# Design review: a minibinder against a bacterial four helix bundle protein

The target is a four helix bundle protein from Bacteria.

Target sequence: MRPEVKVLRLKAKVEFEIEEPGKSFENLNVWKRSCRLAVSVYQALGNFPDRSLKDQMTRAVVSIASNIAEGHERNSPKDFIRFLRIAKGSTGELKTQLYIAQAIGYLGKEACDPLAQECREISAMIQGLIRSIPTDKPKASDKTHILQQL

Starting binder: SEEAARALEEFLEQLEETARRRKSPPSRLFRGFPAAVASSGGDPDEAFAKLDSIESEEDADRLVREARRS

Computed backbone of the complex, before any changes:
């Protein structure tokens, strides 16, 4: 399929999107890295001998990028965290699959190590994002006030 | 390189399938990478340069609007 035809199909799909208000810089940065990781993985797996393992690895890496982006659009902190946890789980899945591919001789160490390291870094960034999102818990001042009354 | 272009094409195909499976509009950031590719005419090096230039959601929105016009 020619790139122009694919580009036209993508444009048609984006035409119906609804705009959402402001987003954090850190979430944007981890999303960019996940997209670059995805292309790097597809490139590393070009003529990969095991179709089933390739399919699993490519689905895992796409899941990282897509769930970060979906969480970014959520208005609920609980939903945002849920999508980020799915993305983080996918980083672990992909890293494991990369090491399996290396162990069975289908992926060289020079290709595998940078990809596995990027999985670890993206996972840490996602965890940092999750920790930074406020939860629906009582304020510290409310708790302190109650204790002072006793 | 031709390898990078093929990798980009395969990733875009999987993004399309993921969006179709969800049966809901993709997020703004989810659309940003395809928009960067569309704005670059499918050239991987230019697509990543446009991706790196996104510093805010407004930048991503601008790329999507530009992709719709071209």
């Amino acid at each position: 399929m020619r790139p122009e035809v694919k580009v036209l199909r993508l444009k048609a799909k984006v035409e119906f999107e609804i705009e959402e208000p402001g987003k954090s810089f850190e979430n944007l940065n981890v999303w960019k890295r996940s997209c670059r990781l995805a292309v790097s993985v597809y490139q590393a797996l070009g003529n990969f001998p095991d179709r089933s393992l390739k399919d699993q690895m490519t689905r895992a890496v796409v899941s990282i990028a897509s769930n970060i982006a979906e969480g970014h659009e959520r208005n609920s902190p609980k939903d945002f965290i849920r999508f980020l946890r799915i993305a983080k789980g996918s980083t672990g899945e992909l890293k494991t699959q990369l090491y399996i591919a290396q162990a069975i001789g289908y992926l060289g160490k020079e290709a595998c190590d940078p990809l596995a390291q990027e999985c670890r870094e993206i996972s840490a960034m996602i965890q940092g994002l999750i920790r930074s999102i406020p939860t629906d818990k009582p304020k510290a001042s409310d708790k302190t006030h109650i204790l002072q009354q006793l | 390189s031709e390898e990078a272009a093929r990798a980009l094409e395969e990733f875009l195909e999987q993004l399309e399938e993921t969006a179709r499976r969800r049966k809901s509009p993709p997020s703004r950031l989810f659309r940003g990478f395809p928009a960067a590719v569309a704005s670059s005419g499918g050239d991987p090096d230019e697509a990543f340069a446009k991706l790196d230039s996104i510093e805010s959601e407004e930048d991503a929105d601008r790329l999507v609007r530009e992709a719709r016009r071209s």

All structures and outcomes described here are computed predictions, with no experimental measurement behind them.

## The binder's first helix and the target's Y42, Q43 and V62

The first mutant combined A4G and Q14H, and the modelled interface improved greatly. Both edits lay in binder helix 1. G4 gave up most of alanine's packing against target Q43, while H14 kept glutamine's contact with target V62 and added a hydrogen bond to Y42. That bond was a plausible source of the gain, but the pose shifted and neither edit was tested alone. This mutant became the current lead.

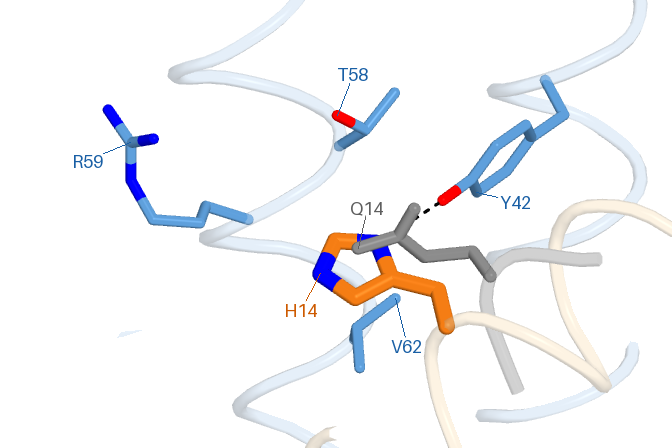
Q14H near target Y42 and V62, with the old side chain in gray, the new one in orange and target residues in blue. Throughout, dashed lines are the polar contacts of just the one model drawn; the text counts only contacts that most of the models share.

T18E, further along helix 1, was predicted to stabilize the complex and was kept. Threonine had only grazed target V62 and S66, whereas the longer glutamate packed against V62, presumably through its methylene groups. In the shifted pose, binder H14 exchanged packing on V62 for packing on target Y42.

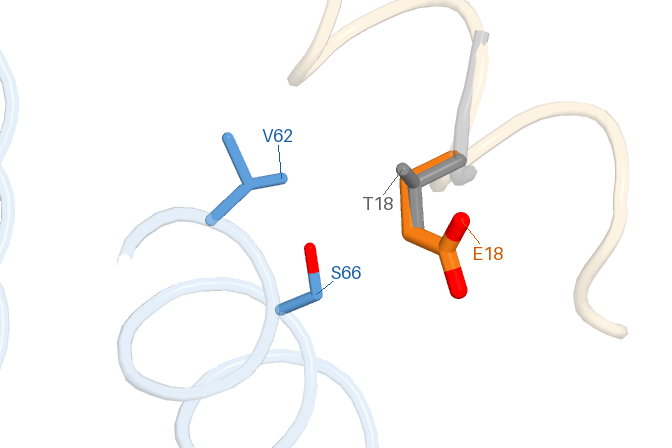
T18E beside target V62 and S66, with the old binder laid onto the new pose.

With G4E and G32V, the modelled interaction got stronger again. E4 restored packing against target Q43. In binder helix 3, V32 lost glycine's backbone hydrogen bond to target E26 but lay against W31, a suitable partner for a nonpolar side chain. Replacing glycines may also have steadied both helices. The pose moved, the separate contributions were unresolved, and both edits entered the current lead.

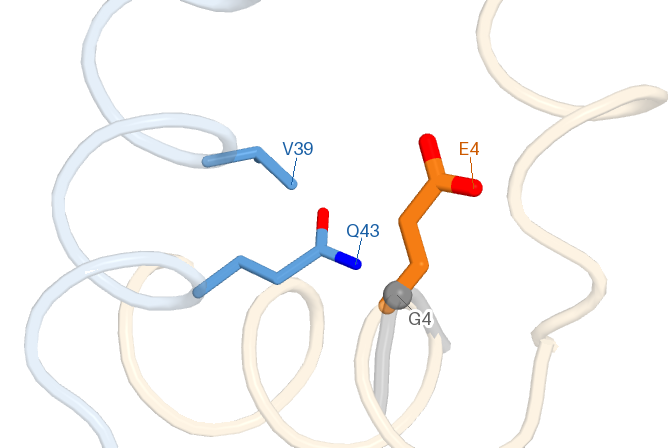
G4E beside target V39 and Q43.

## The second and fourth helices and the target's C35, A69 and E73

L29S gave a much poorer predicted binder and was set aside. In binder helix 2, leucine had packed against target L28, W31, A69 and H72, while serine reached only W31 and A69. A small polar residue probably left this largely hydrophobic patch underfilled.

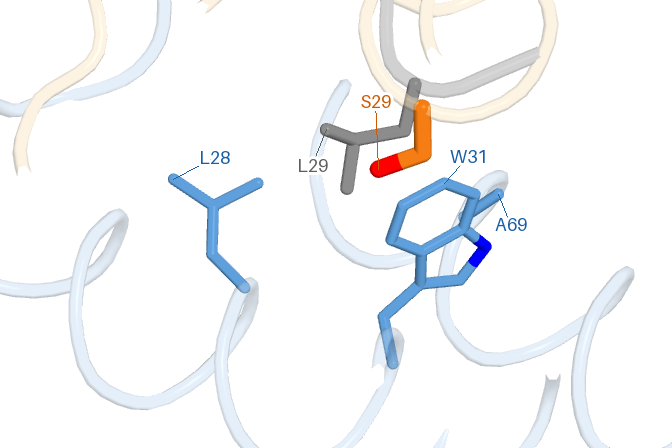
L29S near target L28, W31 and A69, with the old binder laid onto the new pose.

P44I was predicted to destabilize the complex and was also dropped. The proline in binder helix 4 had made no lasting target contact, and isoleucine gained packing on target C35 and R36. However, the pose shifted, separating binder F11 from target V39 and breaking the hydrogen bond from binder S27 to the target's A69 backbone. Those losses may have outweighed the gains.

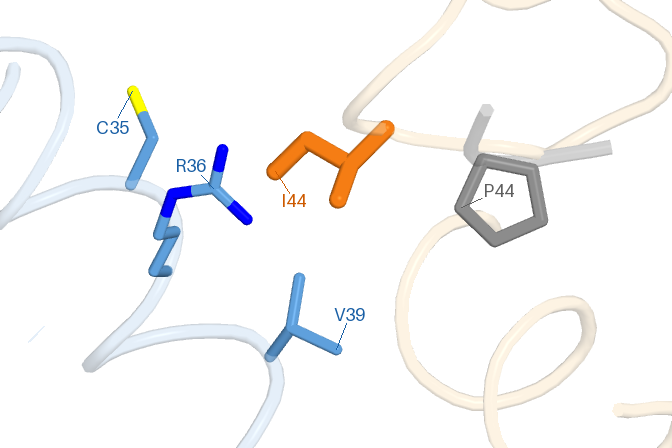
P44I near target C35, R36 and V39, with the old binder laid onto the new pose.

The next mutant combined P26F, L29S and P44I, and the modelled interface improved. In helix 2, F26 replaced a proline that had no stable contact and spread its ring across target F25, S66, A69, E70 and E73. S29 now donated a hydrogen bond to target E73, and I44 rested on C35. Since L29S and P44I had each been unfavorable alone, F26 probably supported a new pose that accommodated them, although P26F was never tested by itself. All three were carried forward in the current lead.

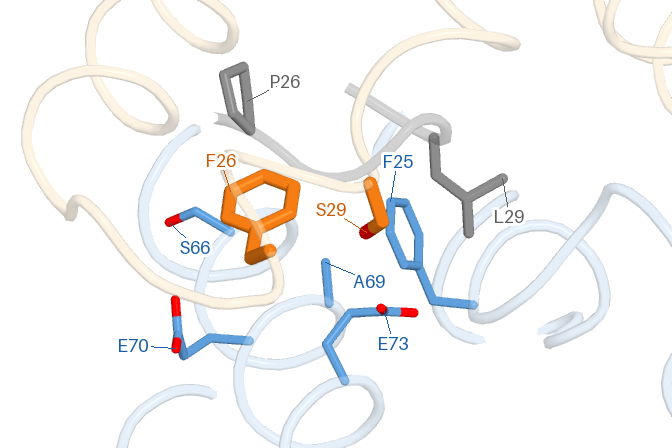
P26F and L29S with target F25, S66, A69, E70 and E73, with the old binder laid onto the new pose.

## The rim by the target's Q43 and E73

E3R with P25G weakened the modelled interaction, and neither was kept. Near the start of helix 1, arginine was as peripheral as glutamate had been, only brushing target Q43 and N47. In helix 2, G25 lost proline's packing against target E73. The pose shifted, and binder E4, L8 and L15 lost their packing as well.

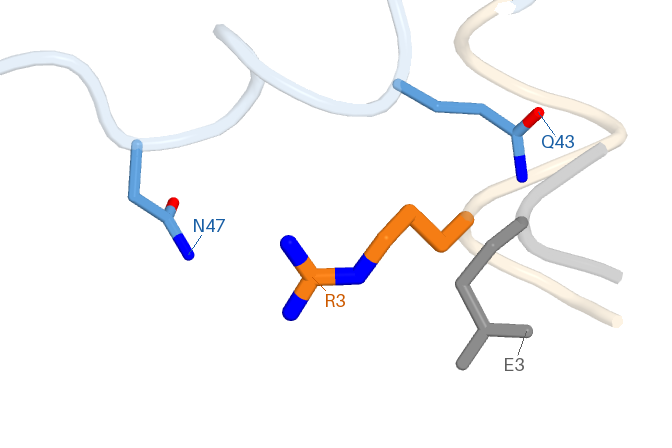
E3R near target Q43 and N47.

P25G alone left predicted binding about the same, so the current lead stayed. Glycine made only a glancing contact with target E73, and the salt bridge from binder R22 to target E70 disappeared. Both interactions thus seemed dispensable, and the previous decline probably involved E3R, alone or in combination.

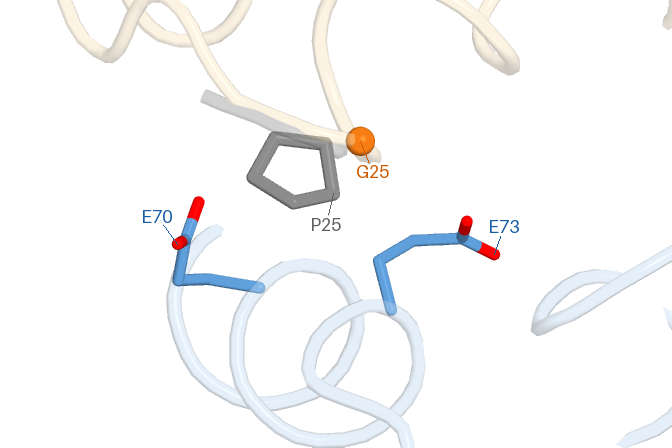
P25G near target E70 and E73.

## The V39 and Y42 face and the G22 loop

The modelled interface deteriorated sharply with E4F, F11Y and A60V, and the mutant was rejected. F4 added target V39 to its Q43 contact. Y11, in helix 1, kept target A38, Y42 and V62 but exchanged C35 for V39. In helix 5, V60 packed on target E26 where alanine had met G22. Tyrosine's hydroxyl may have suited the mostly nonpolar site poorly, but three edits and a changed pose left the cause open.

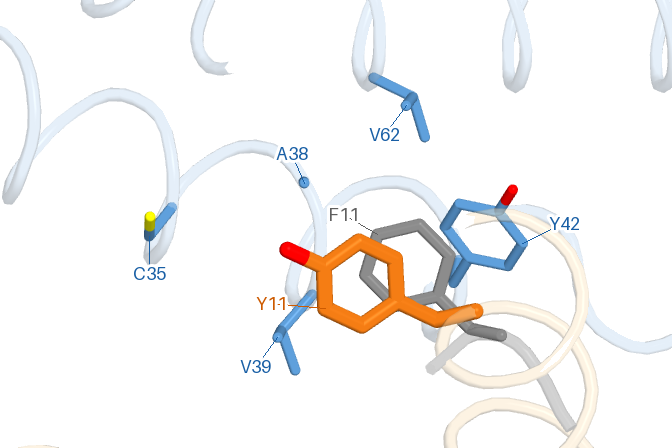
F11Y among target C35, A38, V39, Y42 and V62, with the old binder laid onto the new pose.

A mutant carrying E3D, S56L and A60Y was a poorer predicted binder and went no further. D3 gained a hydrogen bond to target Q43, though binder E4 lost its packing there. In a binder loop, L56 lost serine's faint contact with target P21 and G22, and Y60 made less contact with G22 than alanine had. Bulkier residues appeared to fit poorly against this target loop.

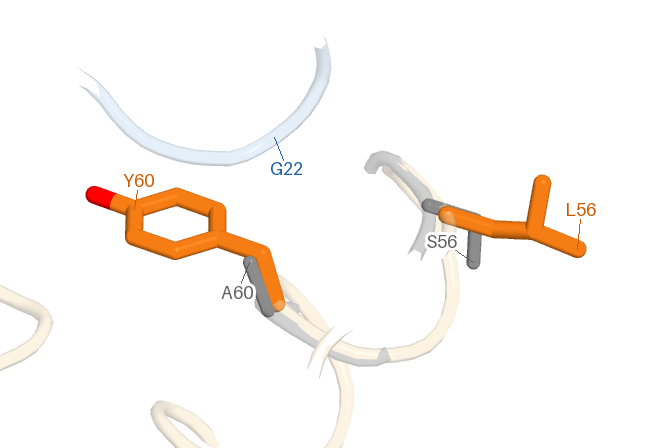
A60Y and S56L near target G22, with the old binder laid onto the new pose.

E4Q and L15E together were predicted to destabilize the complex severely and were discarded. E4 had packed on target Q43 and L15 on S66, but the mutant could not be placed reliably, so its contacts were unknown. Putting a charge in place of the helix 1 leucine was the more drastic change and might have disturbed either the interface or the binder's fold.

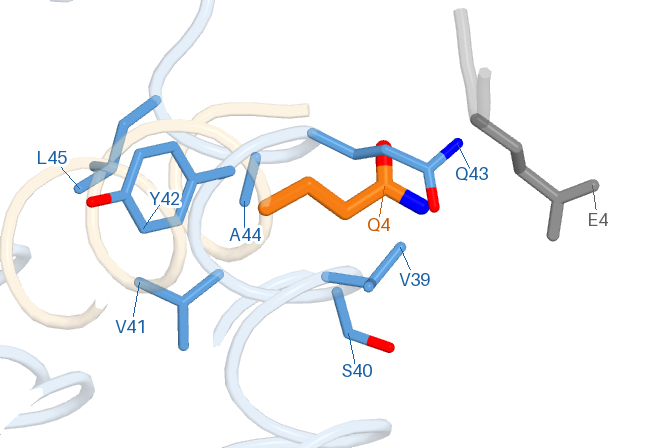
E4Q near target V39, Y42 and Q43, with the mutant laid onto the earlier design's pose.

With E10D, S24F and F33M, the modelled interaction got much weaker, leaving the current lead in place. D10, in helix 1, still packed on target Y42. The loop residue F24 traded serine's hydrogen bond to target E70 for packing on E70, E73 and R74. In helix 3, M33 retained target W31 but lost C35. The missing hydrogen bond and the missing ring at position 33 were both plausible costs.

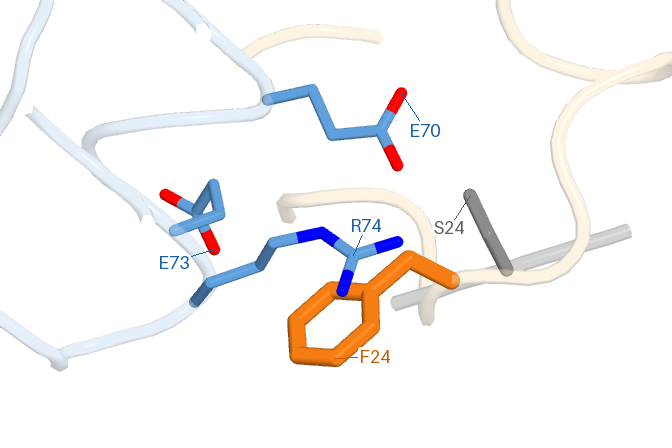
S24F near target E70, E73 and R74, with the old binder laid onto the new pose.

A7I made the modelled interface deteriorate and was not retained. Isoleucine in helix 1 touched the same target residues as alanine, namely V39, Y42 and Q43. Meanwhile, binder E4, L8 and R22 lost packing, suggesting that the larger, branched side chain held the helix away from a close fit.

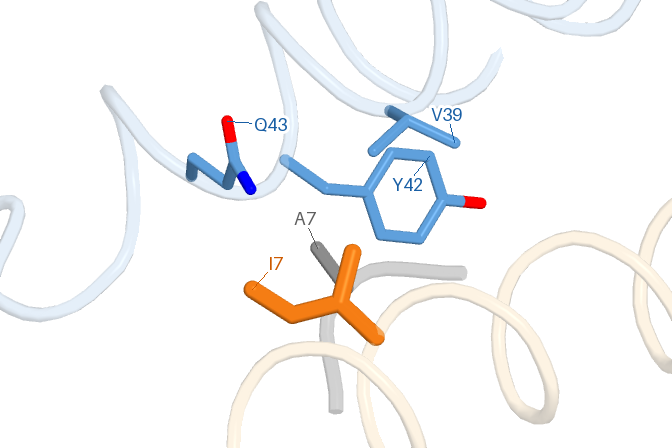
A7I against target V39, Y42 and Q43.

## Peripheral positions and the nonpolar faces of the helices

Pairing P25G with S53A made no appreciable difference to predicted binding, and the current lead was unchanged. G25 again lost most of its contact with target E73, and binder R22 lost its salt bridge to target E70. Position 53, in helix 4, did not engage the target consistently as either serine or alanine, which fitted the neutral result.

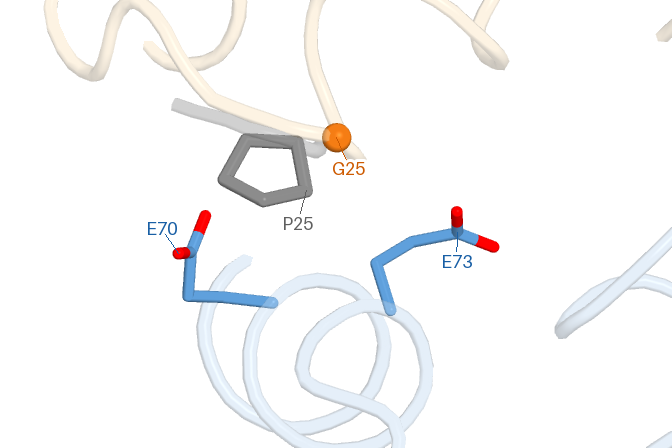
P25G near target E70 and E73.

E3H with L8D produced a far poorer predicted binder, which was dropped. E3 had only skimmed target Q43, whereas L8 had packed against V39. No trustworthy pose emerged for the mutant. Aspartate is costly to bury and forms helices poorly, making L8D the likelier cause, though it was not isolated.

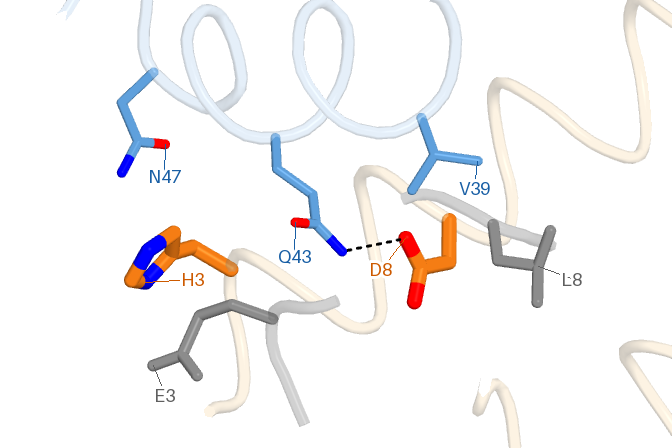
L8D and E3H near target V39, Q43 and N47.

The modelled interaction also weakened greatly with F30M, F33L and E55I, and none was adopted. In the loop after helix 2, M30 met target S66 and A69 instead of F25, and binder F26 lost that same aromatic partner. L33 kept target W31 and C35, while the loop residue I55 lost a faint contact with P21. Disruption of the aromatic cluster around target F25 offered one explanation.

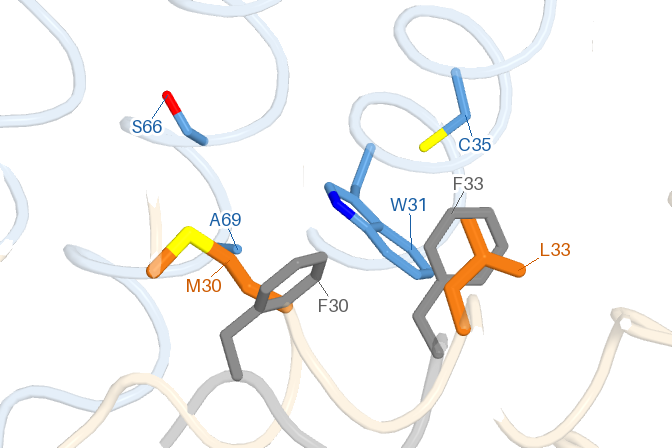
F33L and F30M near target W31, C35, S66 and A69, with the old binder laid onto the new pose.

## The surface between the target's F25 and E73

F26M by itself was predicted to destabilize the complex strongly and was rejected. Methionine held none of the ring's contacts with target F25, S66, A69, E70 and E73. The pose shifted, breaking the hydrogen bonds from binder R22 to target S66 and from binder S29 to target E73. Hydrophobicity alone was apparently insufficient, and the broad, rigid ring seemed to anchor this region.

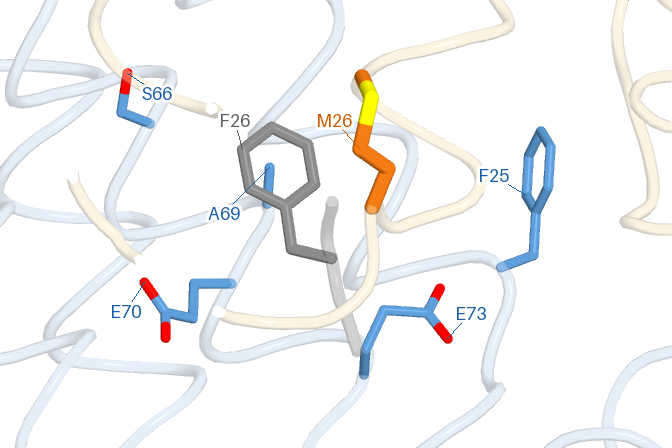
F26M with target F25, S66, A69, E70 and E73.

With E10D, F26H and F48Q, the modelled interface deteriorated badly, and the current lead stood. D10 scarcely reached target Y42, and H26, smaller and more polar than phenylalanine, had no persistent target contact. In helix 4, Q48 replaced packing on target K32 and R36 with a hydrogen bond to K32. Losing F26 may have been enough, given the methionine result, but the other edits could have contributed.

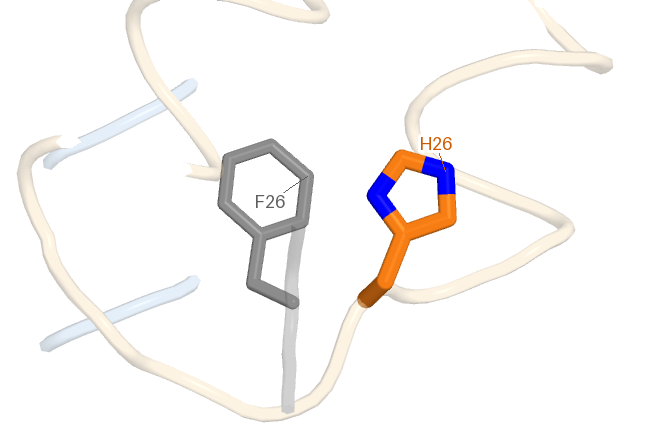
F26H, with the old binder laid onto the new pose and no target residue close enough to be drawn.

## What the predictions favor

The best design came from the mutant that combined P26F, L29S and P44I. It also carried A4E, Q14H, T18E and G32V relative to the start, and it was a far better predicted binder, with a confidently modelled interface.

Final binder: SEEEARALEEFLEHLEEEARRRKSPFSRSFRVFPAAVASSGGDIDEAFAKLDSIESEEDADRLVREARRS

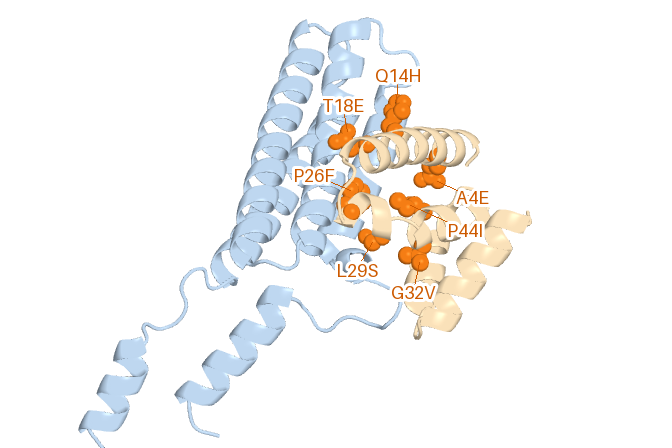
The final complex, with the target in pale blue, the binder in pale orange and side chains that differ from the start as orange spheres.

The predictions favored a binder helix lying close against target V39, Y42 and Q43, with a small alanine at position 7, a nonpolar leucine at 8 and a histidine at 14 hydrogen bonding to Y42. Glutamate at 18 was preferred to threonine. The best-supported anchor was binder F26, covering the target surface from F25 to E73. Binder F11, F30, F33 and F48 provided further aromatic packing against target V62, F25, W31 and K32, respectively, although the evidence for each came from combined edits. Hydrogen bonds from binder R22, S24 and S29 to target S66, E70 and E73 surrounded the anchor, while binder positions 25 and 53 tolerated glycine and alanine.

The models argued against extra bulk at binder position 7, against losing the phenylalanine at 26, and against using S29 or I44 alone, outside the pose that came with F26. Less certainly, they disfavored acidic residues at 8 and 15 and larger side chains facing the target's G22 loop.